The binding site on this IS3 family transposase from Rossellomorea marisflavi poses a problem of mixed chemistry. Its mostly helical surface sets leucines, valine and methionines beside histidines, threonine, tyrosines and charged residues. A binder must cover the nonpolar patches without burying polar groups that have no partner.

The target sequence is: MSIRLKESSNHSSGVSCSSIVTAYEKCLIKLAGEQEQYSNKTKARVIQELKDQYDVMSLVEVAKIPRSTYYYWEQRLDRPDKYADVKAQILLVAHTYEGRYAYRRVTEHLKMMGFQHDPKTILRLMHEMGLAGTPN

The starting design, a 68-residue minibinder, is: MSELEEFKREMRKLIAKAVFITGNSKSTIIKAIELYVKGLKKKFGDDPKIKKYIELAEKLVEELKAEQ

All structures here are computed, and every gain, loss or lack of change in binding is likewise an estimate, not a measurement. Each mutant is made from the working design, the best so far, and compared with it. Substitutions are always in the binder, and the residues they contact belong to the target.

The first mutant pairs Ala18 to Leu with Phe44 to Ser. Ala18, in helix 1, grazes the target's Leu91, while Phe44, in a loop, rests on His109 and Met112. The pair is predicted to diminish binding. No reliable bound structure emerges, so crowding at position 18 cannot be told apart from lost packing at 44.

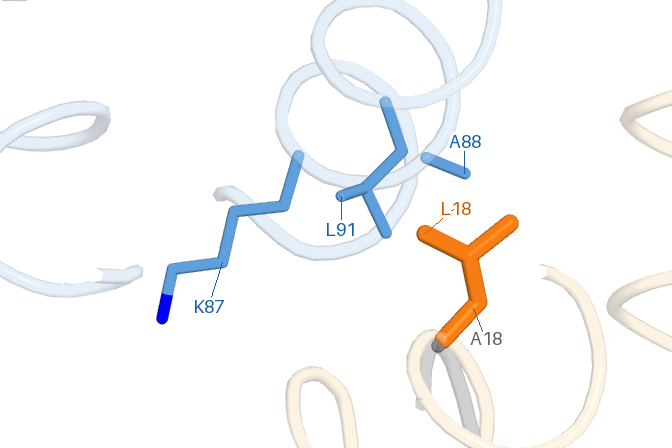
Ala18 to Leu, overlaid on the earlier pose near target Lys87, Ala88 and Leu91, with the old side chain gray, the new one orange and target residues blue. Here and below, any dashes link polar atoms that lie close in one sampled model; only those that persist from model to model count as bonds in the text.

Ile21 to Val shortens a helix 1 side chain that lies against the target's Met129. Predicted binding diminishes, and the binder's placement becomes uncertain. Valine keeps the branching of isoleucine but has one carbon fewer, which may leave it short of the methionine.

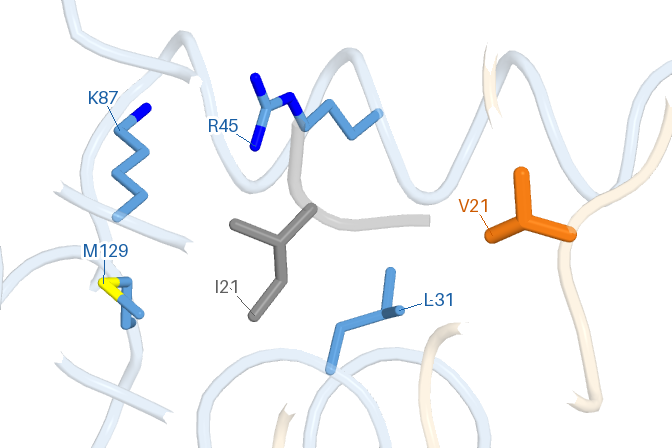
Ile21 to Val, overlaid on the earlier pose near target Leu31, Arg45, Lys87 and Met129.

Ile33 to Ala and Tyr53 to Leu come together. Ile33, in helix 2, touches the target's Leu92; Tyr53, in helix 3, lies against His95 and Thr96 and hydrogen-bonds to the histidine. This mutant is predicted to diminish binding sharply and has no dependable pose. Alanine offers little surface and leucine cannot hydrogen-bond through its side chain, so either could be responsible.

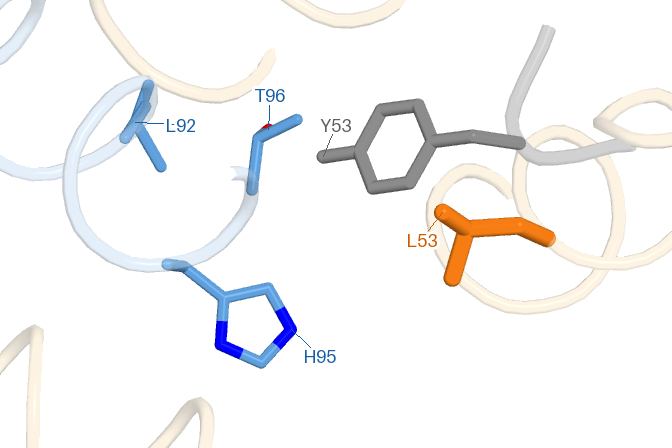
Tyr53 to Leu beside target Leu92, His95 and Thr96.

Tyr36 to Ile alters a helix 2 residue that covers the target's Leu92, Val93 and Met113 and hydrogen-bonds to Thr96. On its own, it is predicted to diminish binding greatly. The new contacts cannot be established, but isoleucine lacks both a flat ring and a polar group, suggesting that nonpolar bulk is not enough beside Thr96.

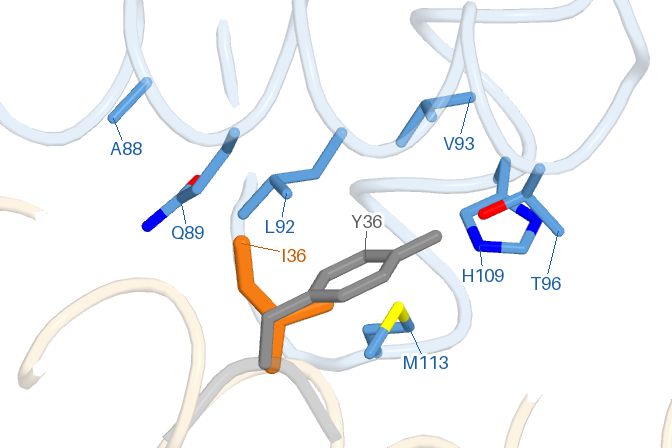
Tyr36 to Ile, overlaid on the earlier pose near target Leu92, Val93, Thr96 and Met113.

Another mutant combines Met11 to Phe, Tyr36 to Ile and Tyr53 to Leu. Met11, in helix 1, meets the target's Leu92 and His95, and the tyrosines hydrogen-bond to Thr96 and His95, respectively. Modelled binding diminishes steeply, with no settled complex. Because the substitution at 36 is damaging by itself, little can be learned about Phe11.

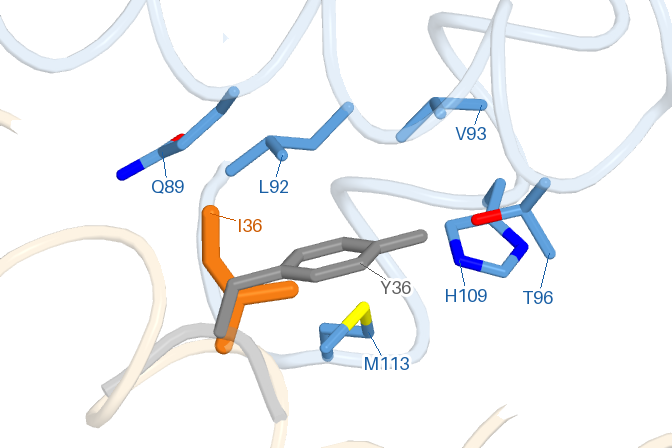
Tyr36 to Ile in the triple mutant, overlaid on the earlier pose near target Leu92, Val93, Thr96 and Met113.

Leu14 to Tyr, Phe20 to His and Ala32 to Gln each add polarity. In helix 1, Leu14 contacts the target's Leu91, Leu92 and His95, and Phe20 its Leu31 and Glu49; the binder's Ala32, in helix 2, skims Ala88 and Leu92. Together they are predicted to diminish binding. The pose is unresolved, though polar groups pressed against leucines are a plausible cost.

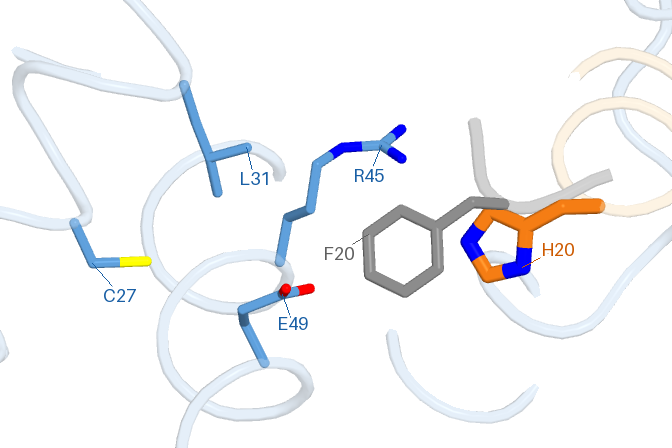
Phe20 to His beside target Cys27, Leu31, Arg45 and Glu49.

Phe7 to Tyr, Asn24 to Leu and Leu40 to Phe are spread across the binder. Phe7, in helix 1, leans on the target's His95, the loop residue Asn24 brushes Ala84, and Leu40, in helix 2, meets Met113. The prediction is for much diminished binding, without a trustworthy pose. Added bulk may crowd the interface, but no single substitution can be blamed.

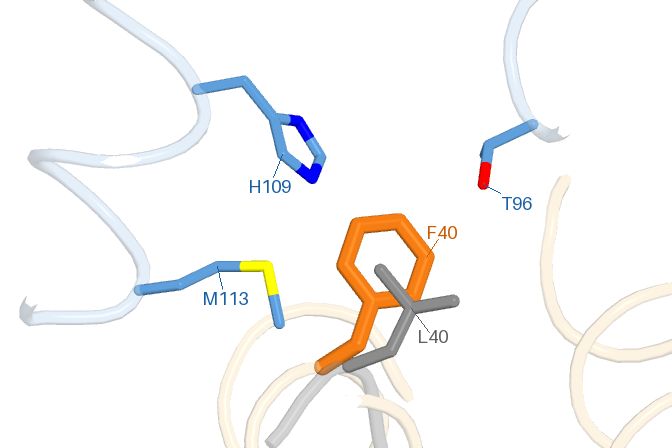
Leu40 to Phe, overlaid on the earlier pose near target Thr96, His109 and Met113.

Phe20 to Tyr adds just a hydroxyl to the ring that lies on the target's Leu31 and Glu49. It is predicted to diminish binding severely. With no credible pose the cause is uncertain; the hydroxyl may lack room, or may lose water without finding a partner.

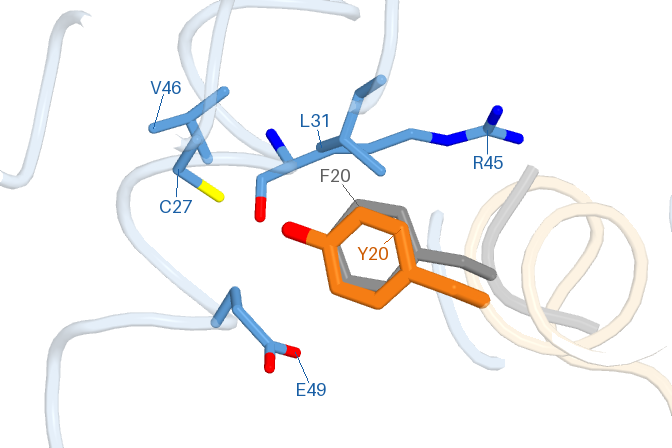
Phe20 to Tyr, overlaid on the earlier pose near target Leu31, Arg45, Val46 and Glu49.

Glu10 to Asp accompanies Tyr36 to His. Glu10, in helix 1, only grazes the target's His95, whereas Tyr36 spans Leu92, Val93 and Met113 and bonds to Thr96. This mutant is predicted to boost binding greatly and becomes the working design. Asp10 remains marginal at His95. His36 gives up Met113 but keeps Leu92, Val93 and the Thr96 hydrogen bond. A compact polar ring may fit this spot more easily while supplying what isoleucine could not, although the two substitutions are not tested separately.

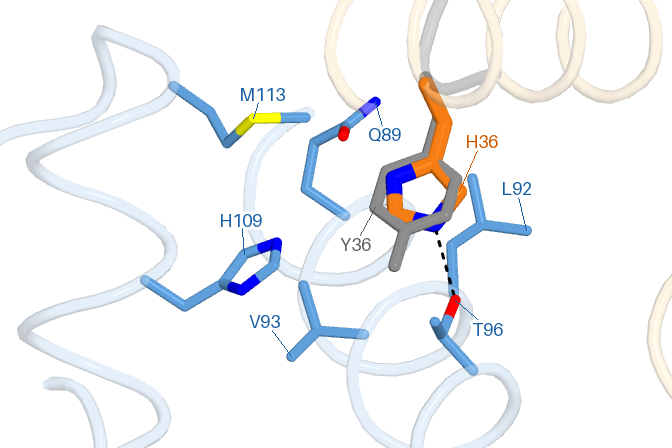
Tyr36 to His, with the old binder overlaid on the new pose, near target Leu92, Val93, Thr96 and Met113.

Leu40 to Thr, Phe44 to Leu and Tyr53 to His all shrink side chains. Leu40 now touches the target's Thr96 and Met113, Phe44 covers His109, Met112 and Met113, and Tyr53 rests on His95 and Thr96, bonding to the former. The set is predicted to diminish binding considerably. Thr40 shifts to touch and hydrogen-bond with His109, Leu44 retains His109 and Met112, and His53 keeps its packing but bonds to Thr96 instead. The new hydrogen bonds may not repay the lost His95 bond and reduced nonpolar cover.

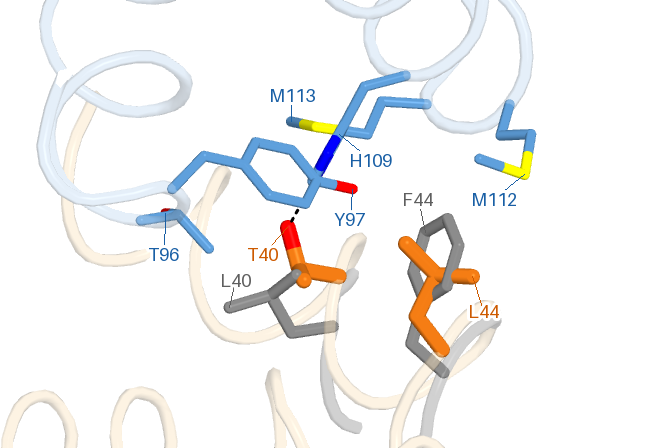
Phe44 to Leu and Leu40 to Thr beside target Thr96, His109, Met112 and Met113.

Ile21 to Val is tried again in the current working design, where Ile21 still touches the target's Met129. Here it is predicted to diminish binding by a wide margin, and no firm pose is found. The same direction in both backgrounds suggests that the full length of isoleucine matters.

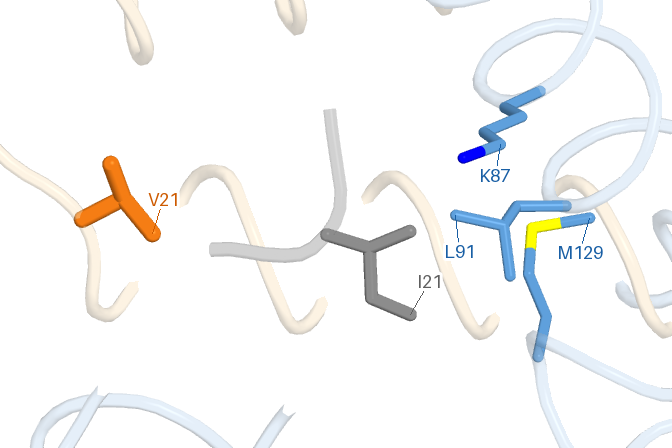
Ile21 to Val, overlaid on the working design's pose near target Lys87, Leu91 and Met129.

Lys17 to Phe, Ile21 to Ala and Thr22 to Asp cluster in helix 1. Lys17 lies along the target's Leu91, Ile21 meets Met129, and Thr22 sits against Ala84, Lys87 and Ala88. Computed binding diminishes strongly, leaving the complex ill defined. Alanine trims position 21 even further than valine and may be explanation enough.

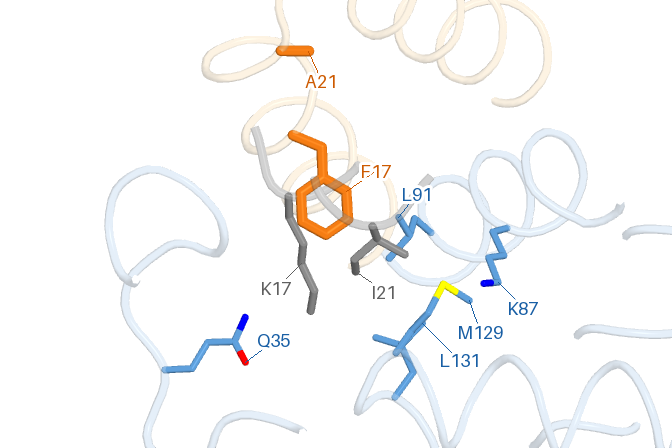
Lys17 to Phe and Ile21 to Ala, overlaid on the earlier pose near target Lys87, Leu91, Met129 and Leu131.

Phe20 to Arg and Ile33 to Glu introduce charges. Phe20 now contacts the target's Leu31, Ala32 and Arg45, and Ile33 its Leu92. These substitutions are predicted to diminish binding heavily. No convincing pose results, but arginine could repel Arg45, and glutamate would be costly to bury against a leucine.

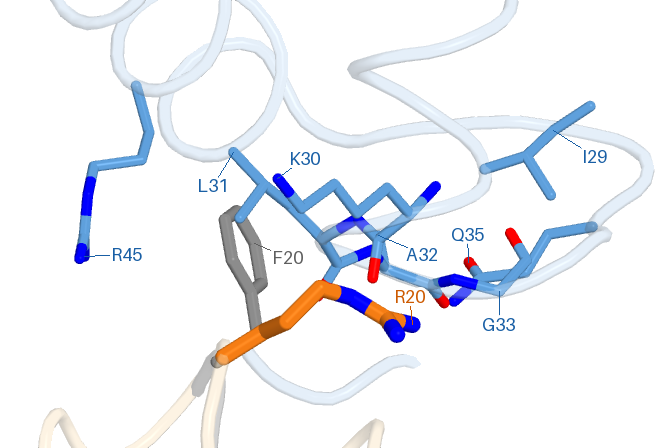
Phe20 to Arg, overlaid on the earlier pose near target Leu31, Ala32 and Arg45.

Thr22 to Lys is paired with Ile50 to Tyr. Thr22 nestles against the target's Ala84, Lys87 and Ala88, while Ile50, in helix 3, touches Tyr97. The pair is expected to diminish binding substantially, and the binder cannot be placed with confidence. Lysine would bring like charge toward Lys87, and tyrosine may be too large at 50.

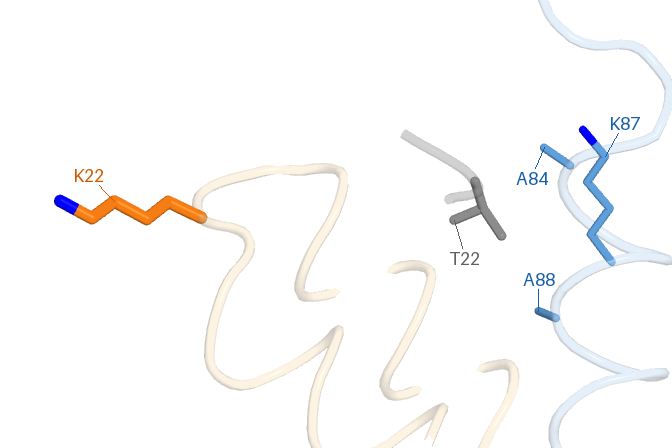
Thr22 to Lys, overlaid on the earlier pose near target Ala84, Lys87 and Ala88.

Phe20 to Glu, Lys49 to Tyr and Tyr53 to Thr form the next mutant. Phe20 covers the target's Leu31, Ala32 and Arg45; in helix 3, Lys49 sits near the like-charged Arg100 and Tyr53 bonds to His95. Binding is predicted to diminish markedly, with no reliable pose. Any relief of charge repulsion may be outweighed by losing the rings at 20 and 53.

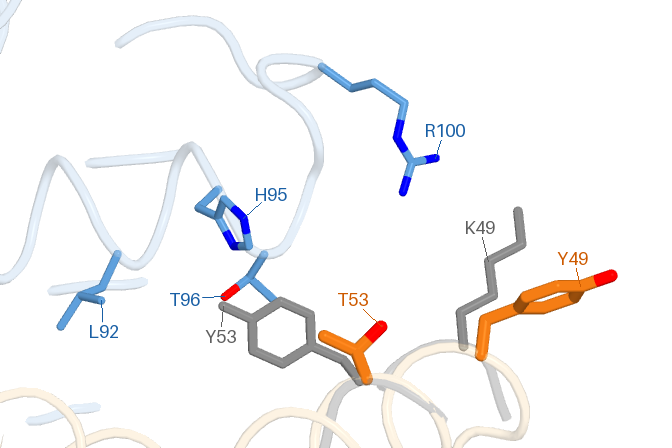
Tyr53 to Thr and Lys49 to Tyr, overlaid on the earlier pose near target Leu92, His95, Thr96 and Arg100.

Phe44 to Met replaces the loop ring that lies on the target's His109, Met112 and Met113. The substitution is predicted to boost binding and is carried forward. Met44 itself makes no lasting target contact. Elsewhere, the backbone of the binder's Ala32 gains a hydrogen bond to Gln89, His36 gains one to the backbone of Leu92, and Leu40 trades Met113 for Tyr97, while Phe7 leaves His95. Removing the ring may let helix 2 settle differently. The earlier Ser44 and Leu44 mutants carried other substitutions, so they do not show that the ring is needed.

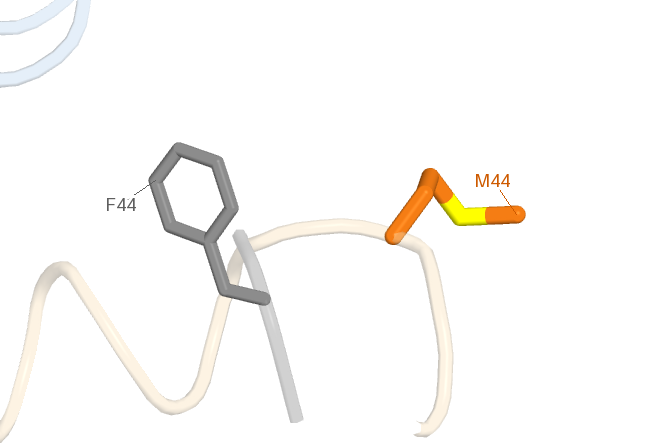
Phe44 to Met, with the old binder overlaid on the new pose and no target residue near enough to draw.

Ala18 to Leu, His36 to Ser and Leu40 to Met are made together. Ala18 skims the target's Leu91, His36 covers Leu92 and Val93 and bonds to Thr96 and the Leu92 backbone, and Leu40 touches Thr96 and Tyr97. They are predicted to diminish binding sharply, and the pose becomes doubtful. Serine is polar but probably too short to replace histidine, though the other substitutions may contribute.

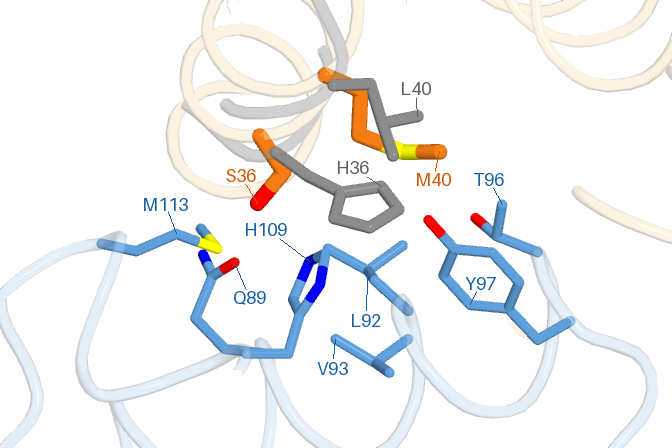
His36 to Ser and Leu40 to Met, overlaid on the earlier pose near target Leu92, Val93, Thr96 and Tyr97.

Leu35 to Met, Gly39 to Phe and Met44 to Pro alter helix 2 and the following loop. Leu35 touches the target's Phe115, Gly39 scarcely reaches Met112, and Met44 has no stable partner. The combination is predicted to boost binding and becomes the working design. Met35 reaches both Met113 and Phe115, Phe39 covers His109, Met112 and Met113, and Pro44 stays clear of the target. His36 loses its bond to the Leu92 backbone, Leu40 its contact with Tyr97, and the binder's Lys43 a bond to Tyr101. Phe39 takes over the patch once covered by Phe44, perhaps from a firmer helical footing, but credit cannot be divided among the substitutions.

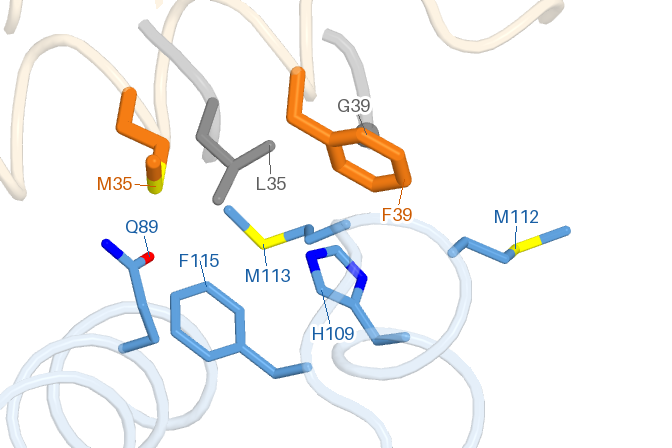
Leu35 to Met and Gly39 to Phe beside target His109, Met112, Met113 and Phe115.

This mutant is the best overall, with a confidently modelled interface and much stronger predicted binding than the start. It carries Glu10 to Asp, Leu35 to Met, Tyr36 to His, Gly39 to Phe and Phe44 to Pro.

Its sequence is: MSELEEFKRDMRKLIAKAVFITGNSKSTIIKAIEMHVKFLKKKPGDDPKIKKYIELAEKLVEELKAEQ

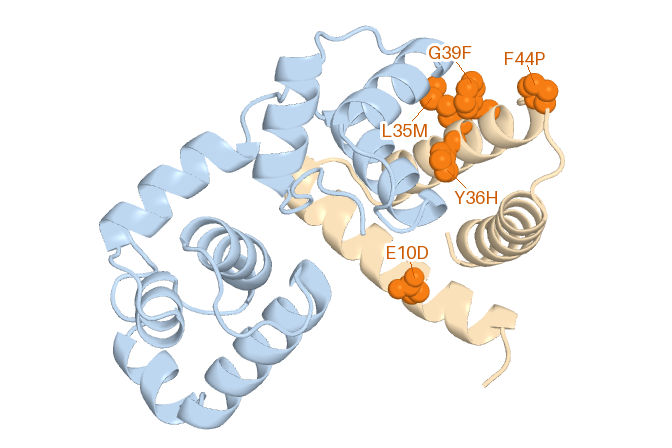
The final complex, with the target pale blue, the binder pale orange and side chains that differ from the start as orange spheres.

The predictions favor a binder that combines packing with hydrogen bonds along the target's Leu92 to Tyr97. At binder position 36 they favor a compact polar ring, histidine, covering Leu92 and Val93 and bonding to Thr96. Tyr53 bonds to both His95 and Thr96 in the final model, with Asp10 bonding to His95 and Lys43 to Tyr97. Nonpolar side chains surround these: Met11 and Leu14 on His95, Ile33 on Leu92, Leu40 on Thr96 and Ile50 on Tyr97. The target's methionine-rich patch appears best served by Met35 and Phe39, with position 44 left off the surface. At the other end, the predictions favor Phe20 against Arg45, Ile21 against Met129 and a small, uncharged Thr22.

The clearest things to avoid, each tested alone, are shortening Ile21, adding a hydroxyl to Phe20 and placing isoleucine at 36. Charges at 20, 22 or 33, leucine at 18 and replacements for Tyr53 also look unfavorable, but are seen only alongside other substitutions.